The starting design was a nanobody (VHH) of 113 residues, set against an acyl carrier protein from Pseudomonadota. It sat on the target in no reliably predicted position. Every structure here was computed, and every verdict on binding rests on a predicted interface score, with nothing measured.

Target sequence: MKAEQSEVVKIIHDANTQIDFDKLSPEIYLRDIGADSLDMMTILLGLQDKYGIEIPDEAVEKLNSVAAICDFINNT

Starting nanobody: QVQLVESGGGLVQPGRSLRLSCAASGYKGKIHEIAWYRQAPGKQRELVASIIGKVFTSYADSVKGRFTISRDNGKNTVYLQMNSLKPEDTAVYYCNVDDTPYWGQGTQVTVSS

Residues are numbered sequentially along each chain, without an antibody numbering scheme. Each candidate was made from, and compared with, the best design up to that point, called the parent.

## Candidate 1: position 56

The mutation put tyrosine in place of the binder's Phe56, in CDR2, which had no dependable contacts in the unsettled parent. The candidate scored below the parent. It also lacked a clear pose, so contacts could not explain the drop.

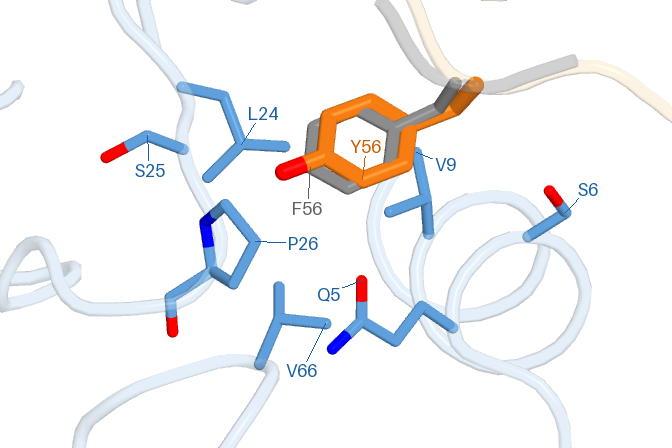
Tyrosine in place of Phe56 near target Val9, Leu24 and Pro26, with the old side chain gray, the new one orange and target residues blue. Here and below, any dashes link polar atoms that lie close in one sampled model; a bond that most other predictions lack is treated as absent in the text.

## Candidate 2: positions 32 and 54

Aspartate went in place of His32 in CDR1, and arginine in place of Lys54 in CDR2, neither of which had established contacts. The modelled interface improved greatly, and this candidate became the parent. A definite pose emerged, with Asp32 against the target's His13 and Phe21, and Arg54 against its Asp22. Arginine's positive charge plausibly suited that acidic neighbour, but neither mutation could be credited alone.

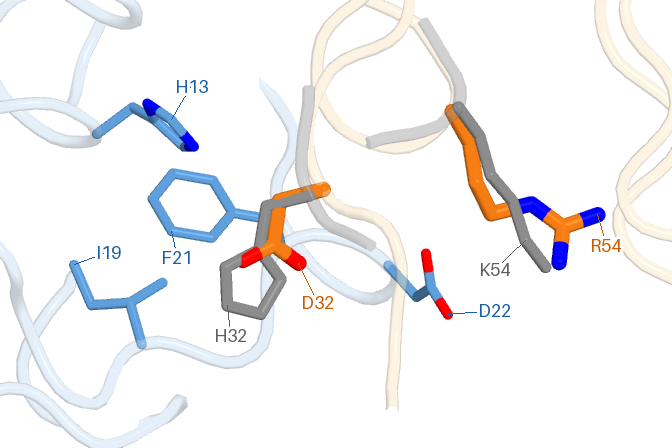
Aspartate in place of His32 and arginine in place of Lys54, with target His13, Phe21 and Asp22.

## Candidate 3: positions 53 and 56

This candidate had lysine in place of Gly53 and leucine in place of Phe56. The glycine had grazed the target's Phe21 and Asp22, while the phenylalanine lay against its Gln5, Val9, Leu24, Ser25, Pro26 and Val66. By the score, the pair was far inferior. The pose became uncertain, perhaps through crowding at 53, lost packing at 56, or both.

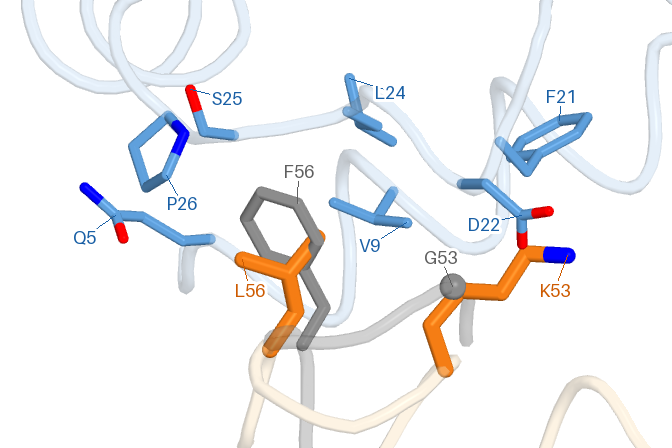
Lysine in place of Gly53 and leucine in place of Phe56, with target Val9, Phe21, Asp22 and Leu24.

## Candidate 4: position 101

Aspartate was tried in place of Pro101, a CDR3 residue with no lasting contact with the target. The score was essentially unchanged, and the parent was kept. The aspartate found no steady partner either, suggesting that this position lay outside the interface.

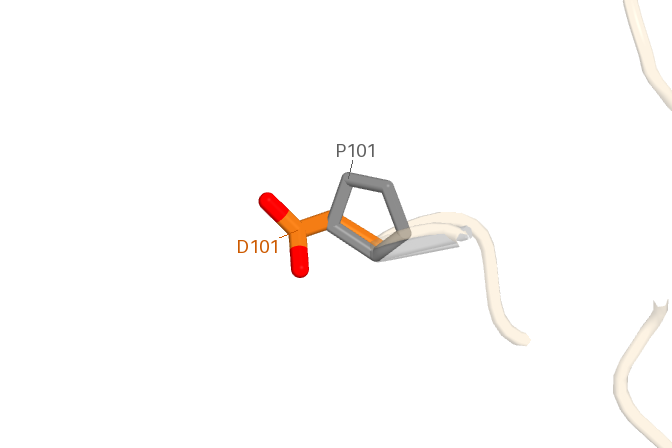
Aspartate in place of Pro101, with no target residue near enough to draw.

## Candidate 5: positions 56 and 57

Tyrosine in place of Phe56 was combined with glutamine in place of Thr57. The phenylalanine had covered the target patch around Val9 and Leu24, and the threonine had just brushed target Ser6. The modelled interface deteriorated sharply, and no reliable pose remained. Tyrosine's hydroxyl may have fitted poorly on a largely nonpolar patch, though glutamine's share could not be separated.

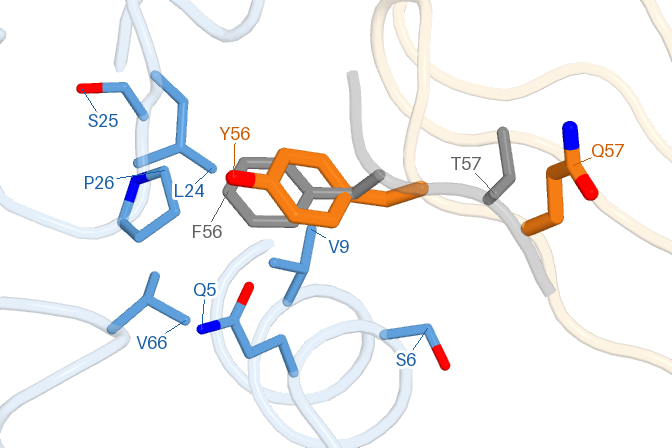
Tyrosine in place of Phe56 and glutamine in place of Thr57, with target Ser6, Val9, Leu24 and Pro26.

## Candidate 6: position 54

Here proline stood in place of Arg54, which had rested against the target's Asp22. This scored below the parent. Proline still touched Asp22, but it offers neither charge nor a hydrogen-bond donor and it constrains the backbone, any of which might have mattered.

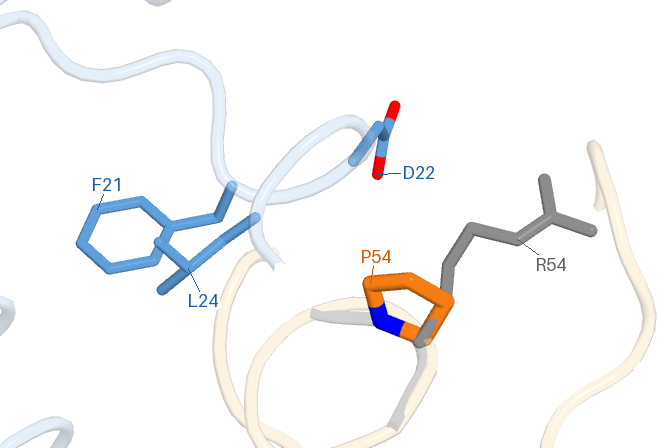
Proline in place of Arg54, with target Phe21, Asp22 and Leu24.

## Candidate 7: position 33

Leucine went in place of Glu33, a CDR1 residue that had packed against the target's Lys10 and formed a salt bridge with it. The candidate was superior by the score and became the parent. Leucine gave up the salt bridge but lay against both Lys10 and His13. Exposed salt bridges are often worth little, and covering the lysine's hydrocarbon stem and the histidine ring probably counted for more.

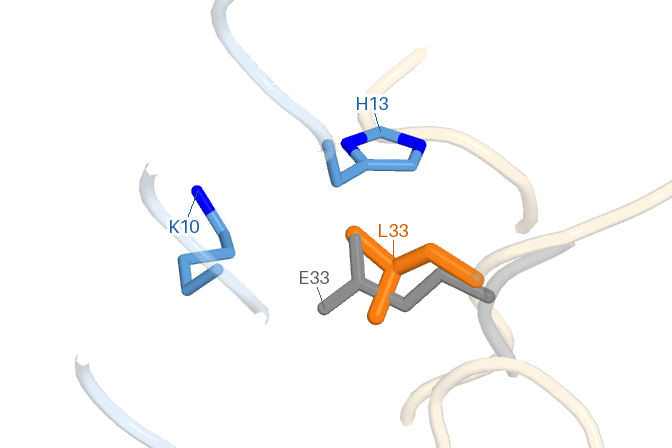
Leucine in place of Glu33, with target Lys10 and His13.

## Candidate 8: position 54

Proline in place of Arg54 was tested on the new parent, where the arginine both touched target Asp22 and formed a salt bridge with it. The result scored far below the parent. Proline kept only the packing. The lost charge pair may explain why the same mutation cost more in this background.

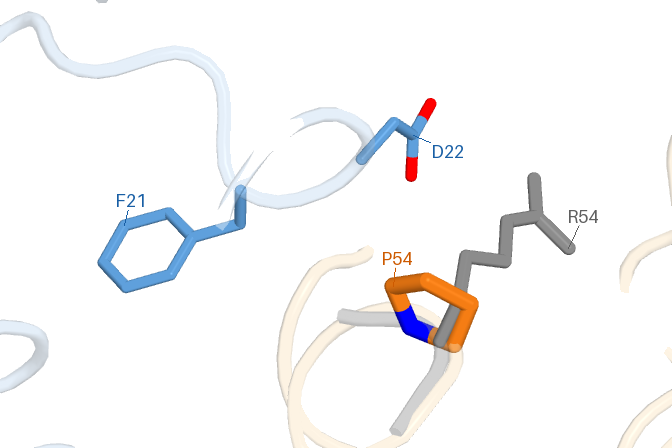
Proline in place of Arg54, with target Phe21 and Asp22.

## Candidate 9: position 98

The mutation placed glutamate in place of Asp98, a CDR3 residue hydrogen-bonded to the target's His13. The modelled interface improved, and the glutamate was carried forward. It preserved the hydrogen bond and also packed against His13. One extra methylene apparently let the side chain lie along the ring while keeping its polar tip engaged.

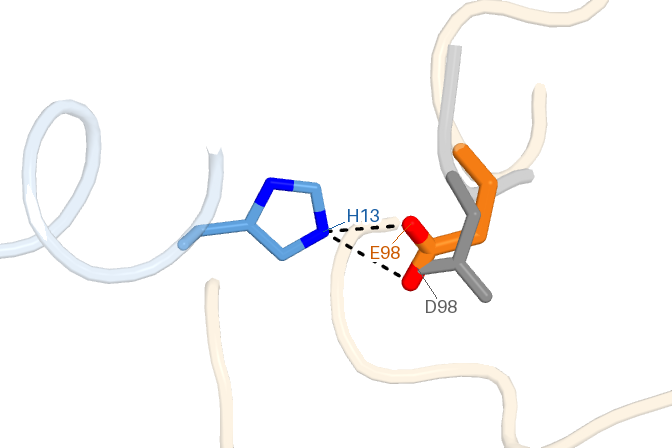
Glutamate in place of Asp98, with target His13.

## Candidate 10: positions 30 and 32

This candidate carried arginine in place of Lys30 and glutamate in place of Asp32, both in CDR1. The lysine had formed salt bridges with the target's Asp20 and Asp22, while the aspartate touched its Phe21 and sat near the like charge of Asp22. The candidate proved far inferior by the score. Glu32 kept the old contacts, but Arg30 only skimmed Asp20. The lost salt bridges were a likely cause, although neither mutation was tested alone.

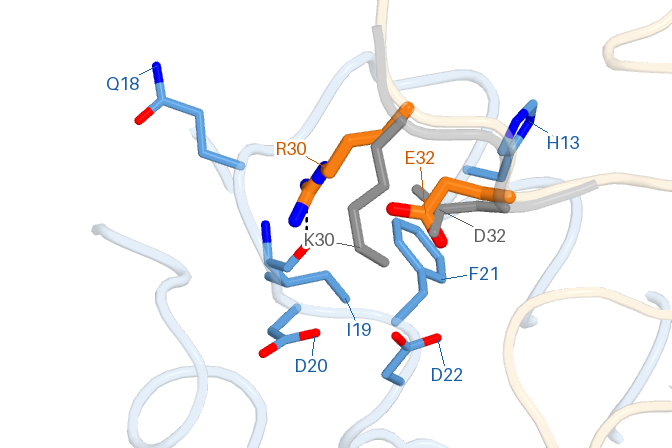
Arginine in place of Lys30 and glutamate in place of Asp32, with target Asp20, Phe21 and Asp22.

## Candidate 11: positions 32 and 54

Tyrosine went in place of Asp32, which lay on target Phe21 near Asp22, and serine in place of Arg54, which lay on Asp22. Together they scored below the parent. Tyr32 hydrogen-bonded to the target's Asp20 and packed against Asp20, Phe21 and Asp22. However, Ser54 scarcely reached Asp22, and the binder's Phe56 lost touch with target Val66. Those losses may have outweighed the new contacts, leaving tyrosine's own value unknown.

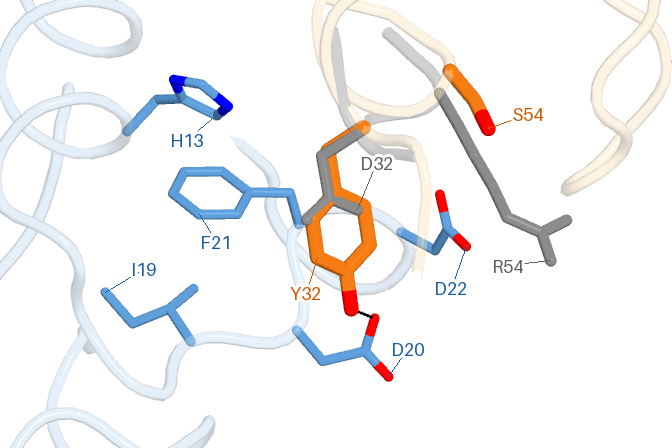
Tyrosine in place of Asp32 and serine in place of Arg54, with target Asp20, Phe21 and Asp22.

## Candidate 12: position 56

Leucine was introduced by itself in place of Phe56, whose ring spanned the target's Gln5, Val9, Leu24, Ser25, Pro26 and Val66. The modelled interface deteriorated severely. Leucine reached only Val9 and Leu24. Hydrophobicity alone seemed insufficient on a patch that suited a broad, flat ring.

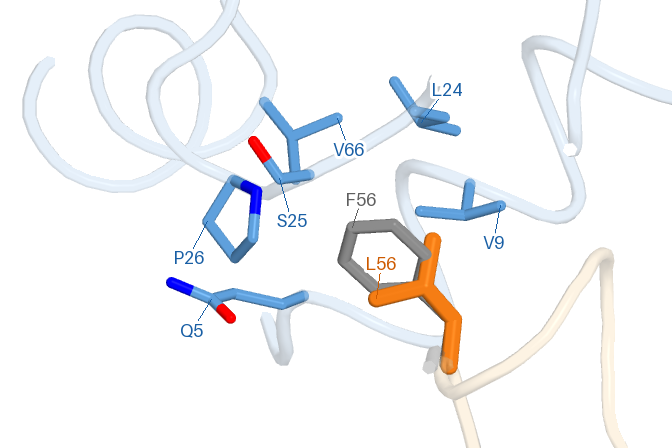
Leucine in place of Phe56, with target Val9, Leu24, Pro26 and Val66.

## Candidate 13: position 52

Proline was put in place of Ile52, a CDR2 residue nestled against the target's Val9, Lys10 and Phe21. The score fell far below the parent's, and the model no longer settled on a pose. Proline probably removed central nonpolar packing and may also have distorted the loop.

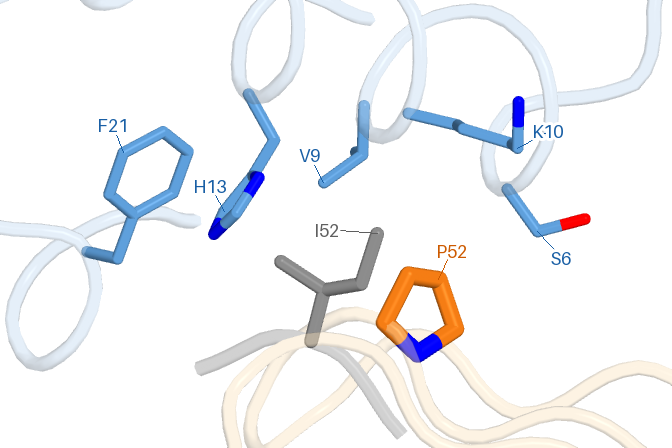
Proline in place of Ile52, with target Val9, Lys10 and Phe21.

## Candidate 14: position 98

This candidate had leucine in place of Glu98, which had packed against and hydrogen-bonded to target His13. It was greatly inferior by the score. Leucine touched target Lys10 instead, while the binder's Asp99 lost its salt bridge with Lys10 and moved away from the like-charged target Asp14. A side chain unable to hydrogen-bond to His13 seemingly let this part of CDR3 shift.

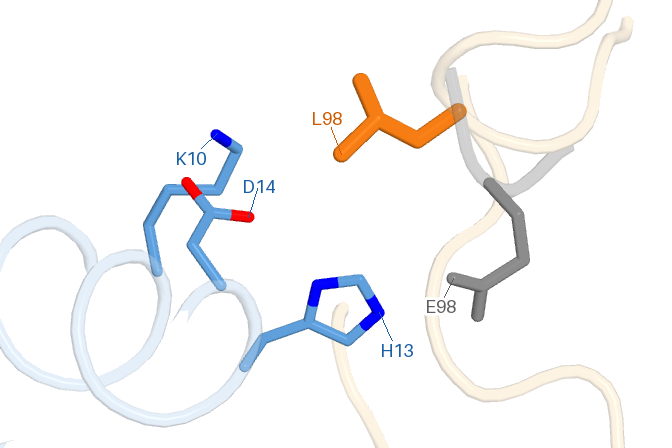
Leucine in place of Glu98, with target Lys10, His13 and Asp14.

## Candidate 15: position 54

Glutamine went in place of Arg54, which in this parent packed against target Asp22 without a salt bridge. The two designs scored about level, so arginine stayed. Glutamine retained the packing and added a hydrogen bond to Asp22. A long polar side chain thus appeared sufficient here, even without a positive charge.

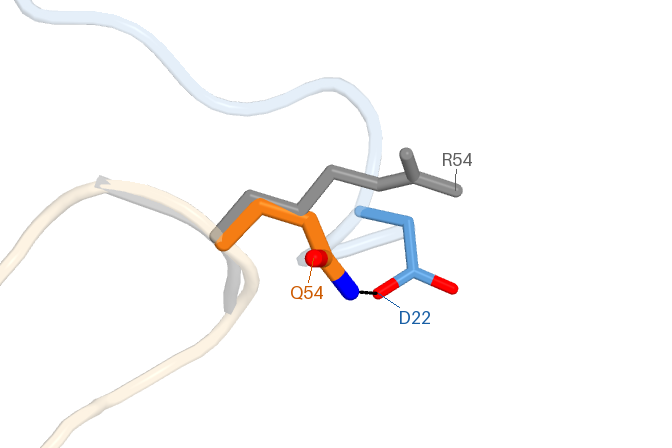
Glutamine in place of Arg54, with target Asp22.

## Candidate 16: position 56

Serine was tried in place of Phe56, the ring covering the target patch around Val9, Leu24 and Pro26. The modelled interface deteriorated. Serine touched only Val9, presumably leaving most of the patch bare. The contacts did not explain why this cost less than leucine had.

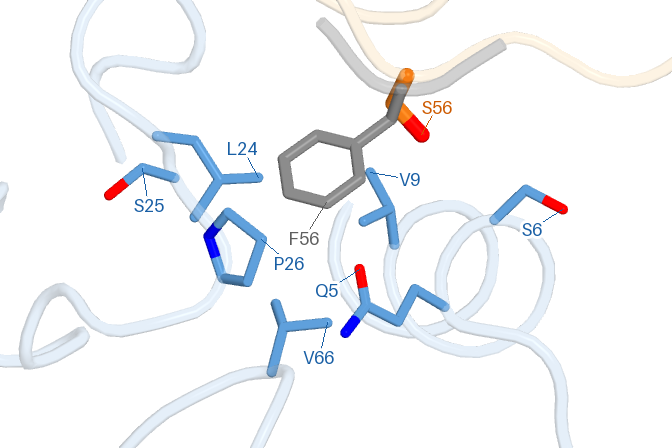
Serine in place of Phe56, with target Val9, Leu24, Pro26 and Val66.

## Candidate 17: position 53

Isoleucine went in place of Gly53, which had only light contact with the target's Phe21 and Asp22. The candidate scored far below the parent. Ile53 packed against target Val9, Phe21 and Leu24. The binder's Ile52 and Phe56 both gained contact with target Ser6, and Arg54 hydrogen-bonded to the backbone of Phe21. In CDR1, however, Lys30 lost its salt bridge with target Asp20, and Asp32 drew away from Phe21 and Asp22. The added bulk probably shifted the binder, buying CDR2 contacts at the expense of CDR1.

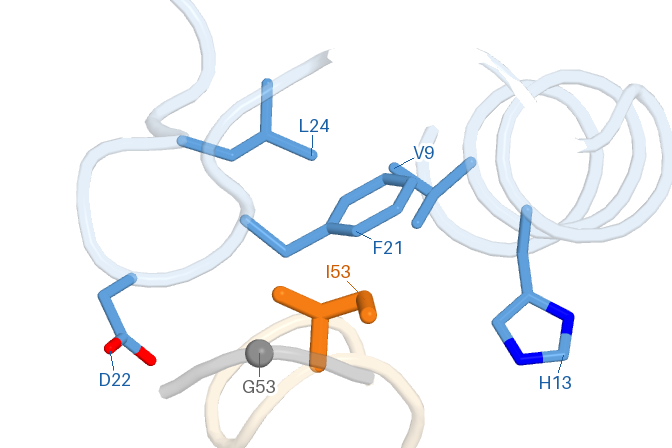
Isoleucine in place of Gly53, with target Val9, Phe21, Asp22 and Leu24.

## The resulting design

The best design was candidate 9, with aspartate in place of His32, leucine in place of Glu33, arginine in place of Lys54 and glutamate in place of Asp98. It scored far above the starting nanobody and had a confidently predicted interface.

Final nanobody: QVQLVESGGGLVQPGRSLRLSCAASGYKGKIDLIAWYRQAPGKQRELVASIIGRVFTSYADSVKGRFTISRDNGKNTVYLQMNSLKPEDTAVYYCNVEDTPYWGQGTQVTVSS

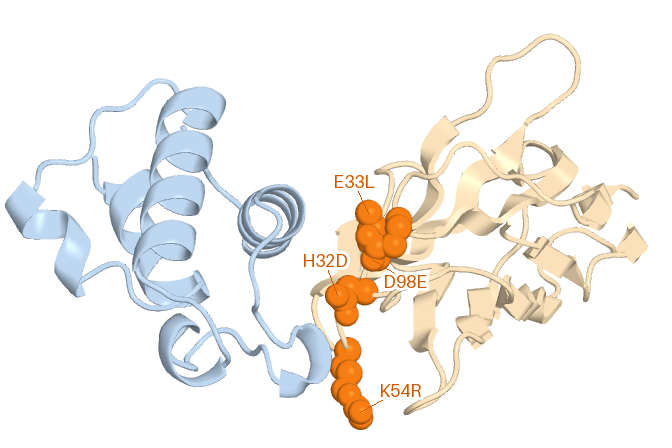
The whole final complex, with the target pale blue, the binder pale orange and side chains that differ from the start as orange spheres.

## What the target wanted

The predictions favored a nonpolar core in CDR2. The binder's Phe56 covered the patch where the target's helical Gln5, Val9 and Val66 met loop residues Leu24, Ser25 and Pro26, and Ile52 packed against target Val9, Lys10 and Phe21. Along the target helix bearing Lys10 and His13, they favored leucine at binder position 33 and glutamate at 98, with Asp99 pairing with Lys10.

At the acidic edge, the favored arrangement had the binder's Lys30 bridging to target Asp20 and Asp22, and a long polar residue at 54, either arginine or glutamine. Asp32 sat on target Phe21, but was never varied alone.

The predictions disfavored replacing Phe56, adding bulk at Gly53, putting proline at 52 or 54, and giving up the hydrogen bond at 98. New contacts did not pay when established ones were lost elsewhere, and even charge-preserving mutations at 30 and 32 fared badly together.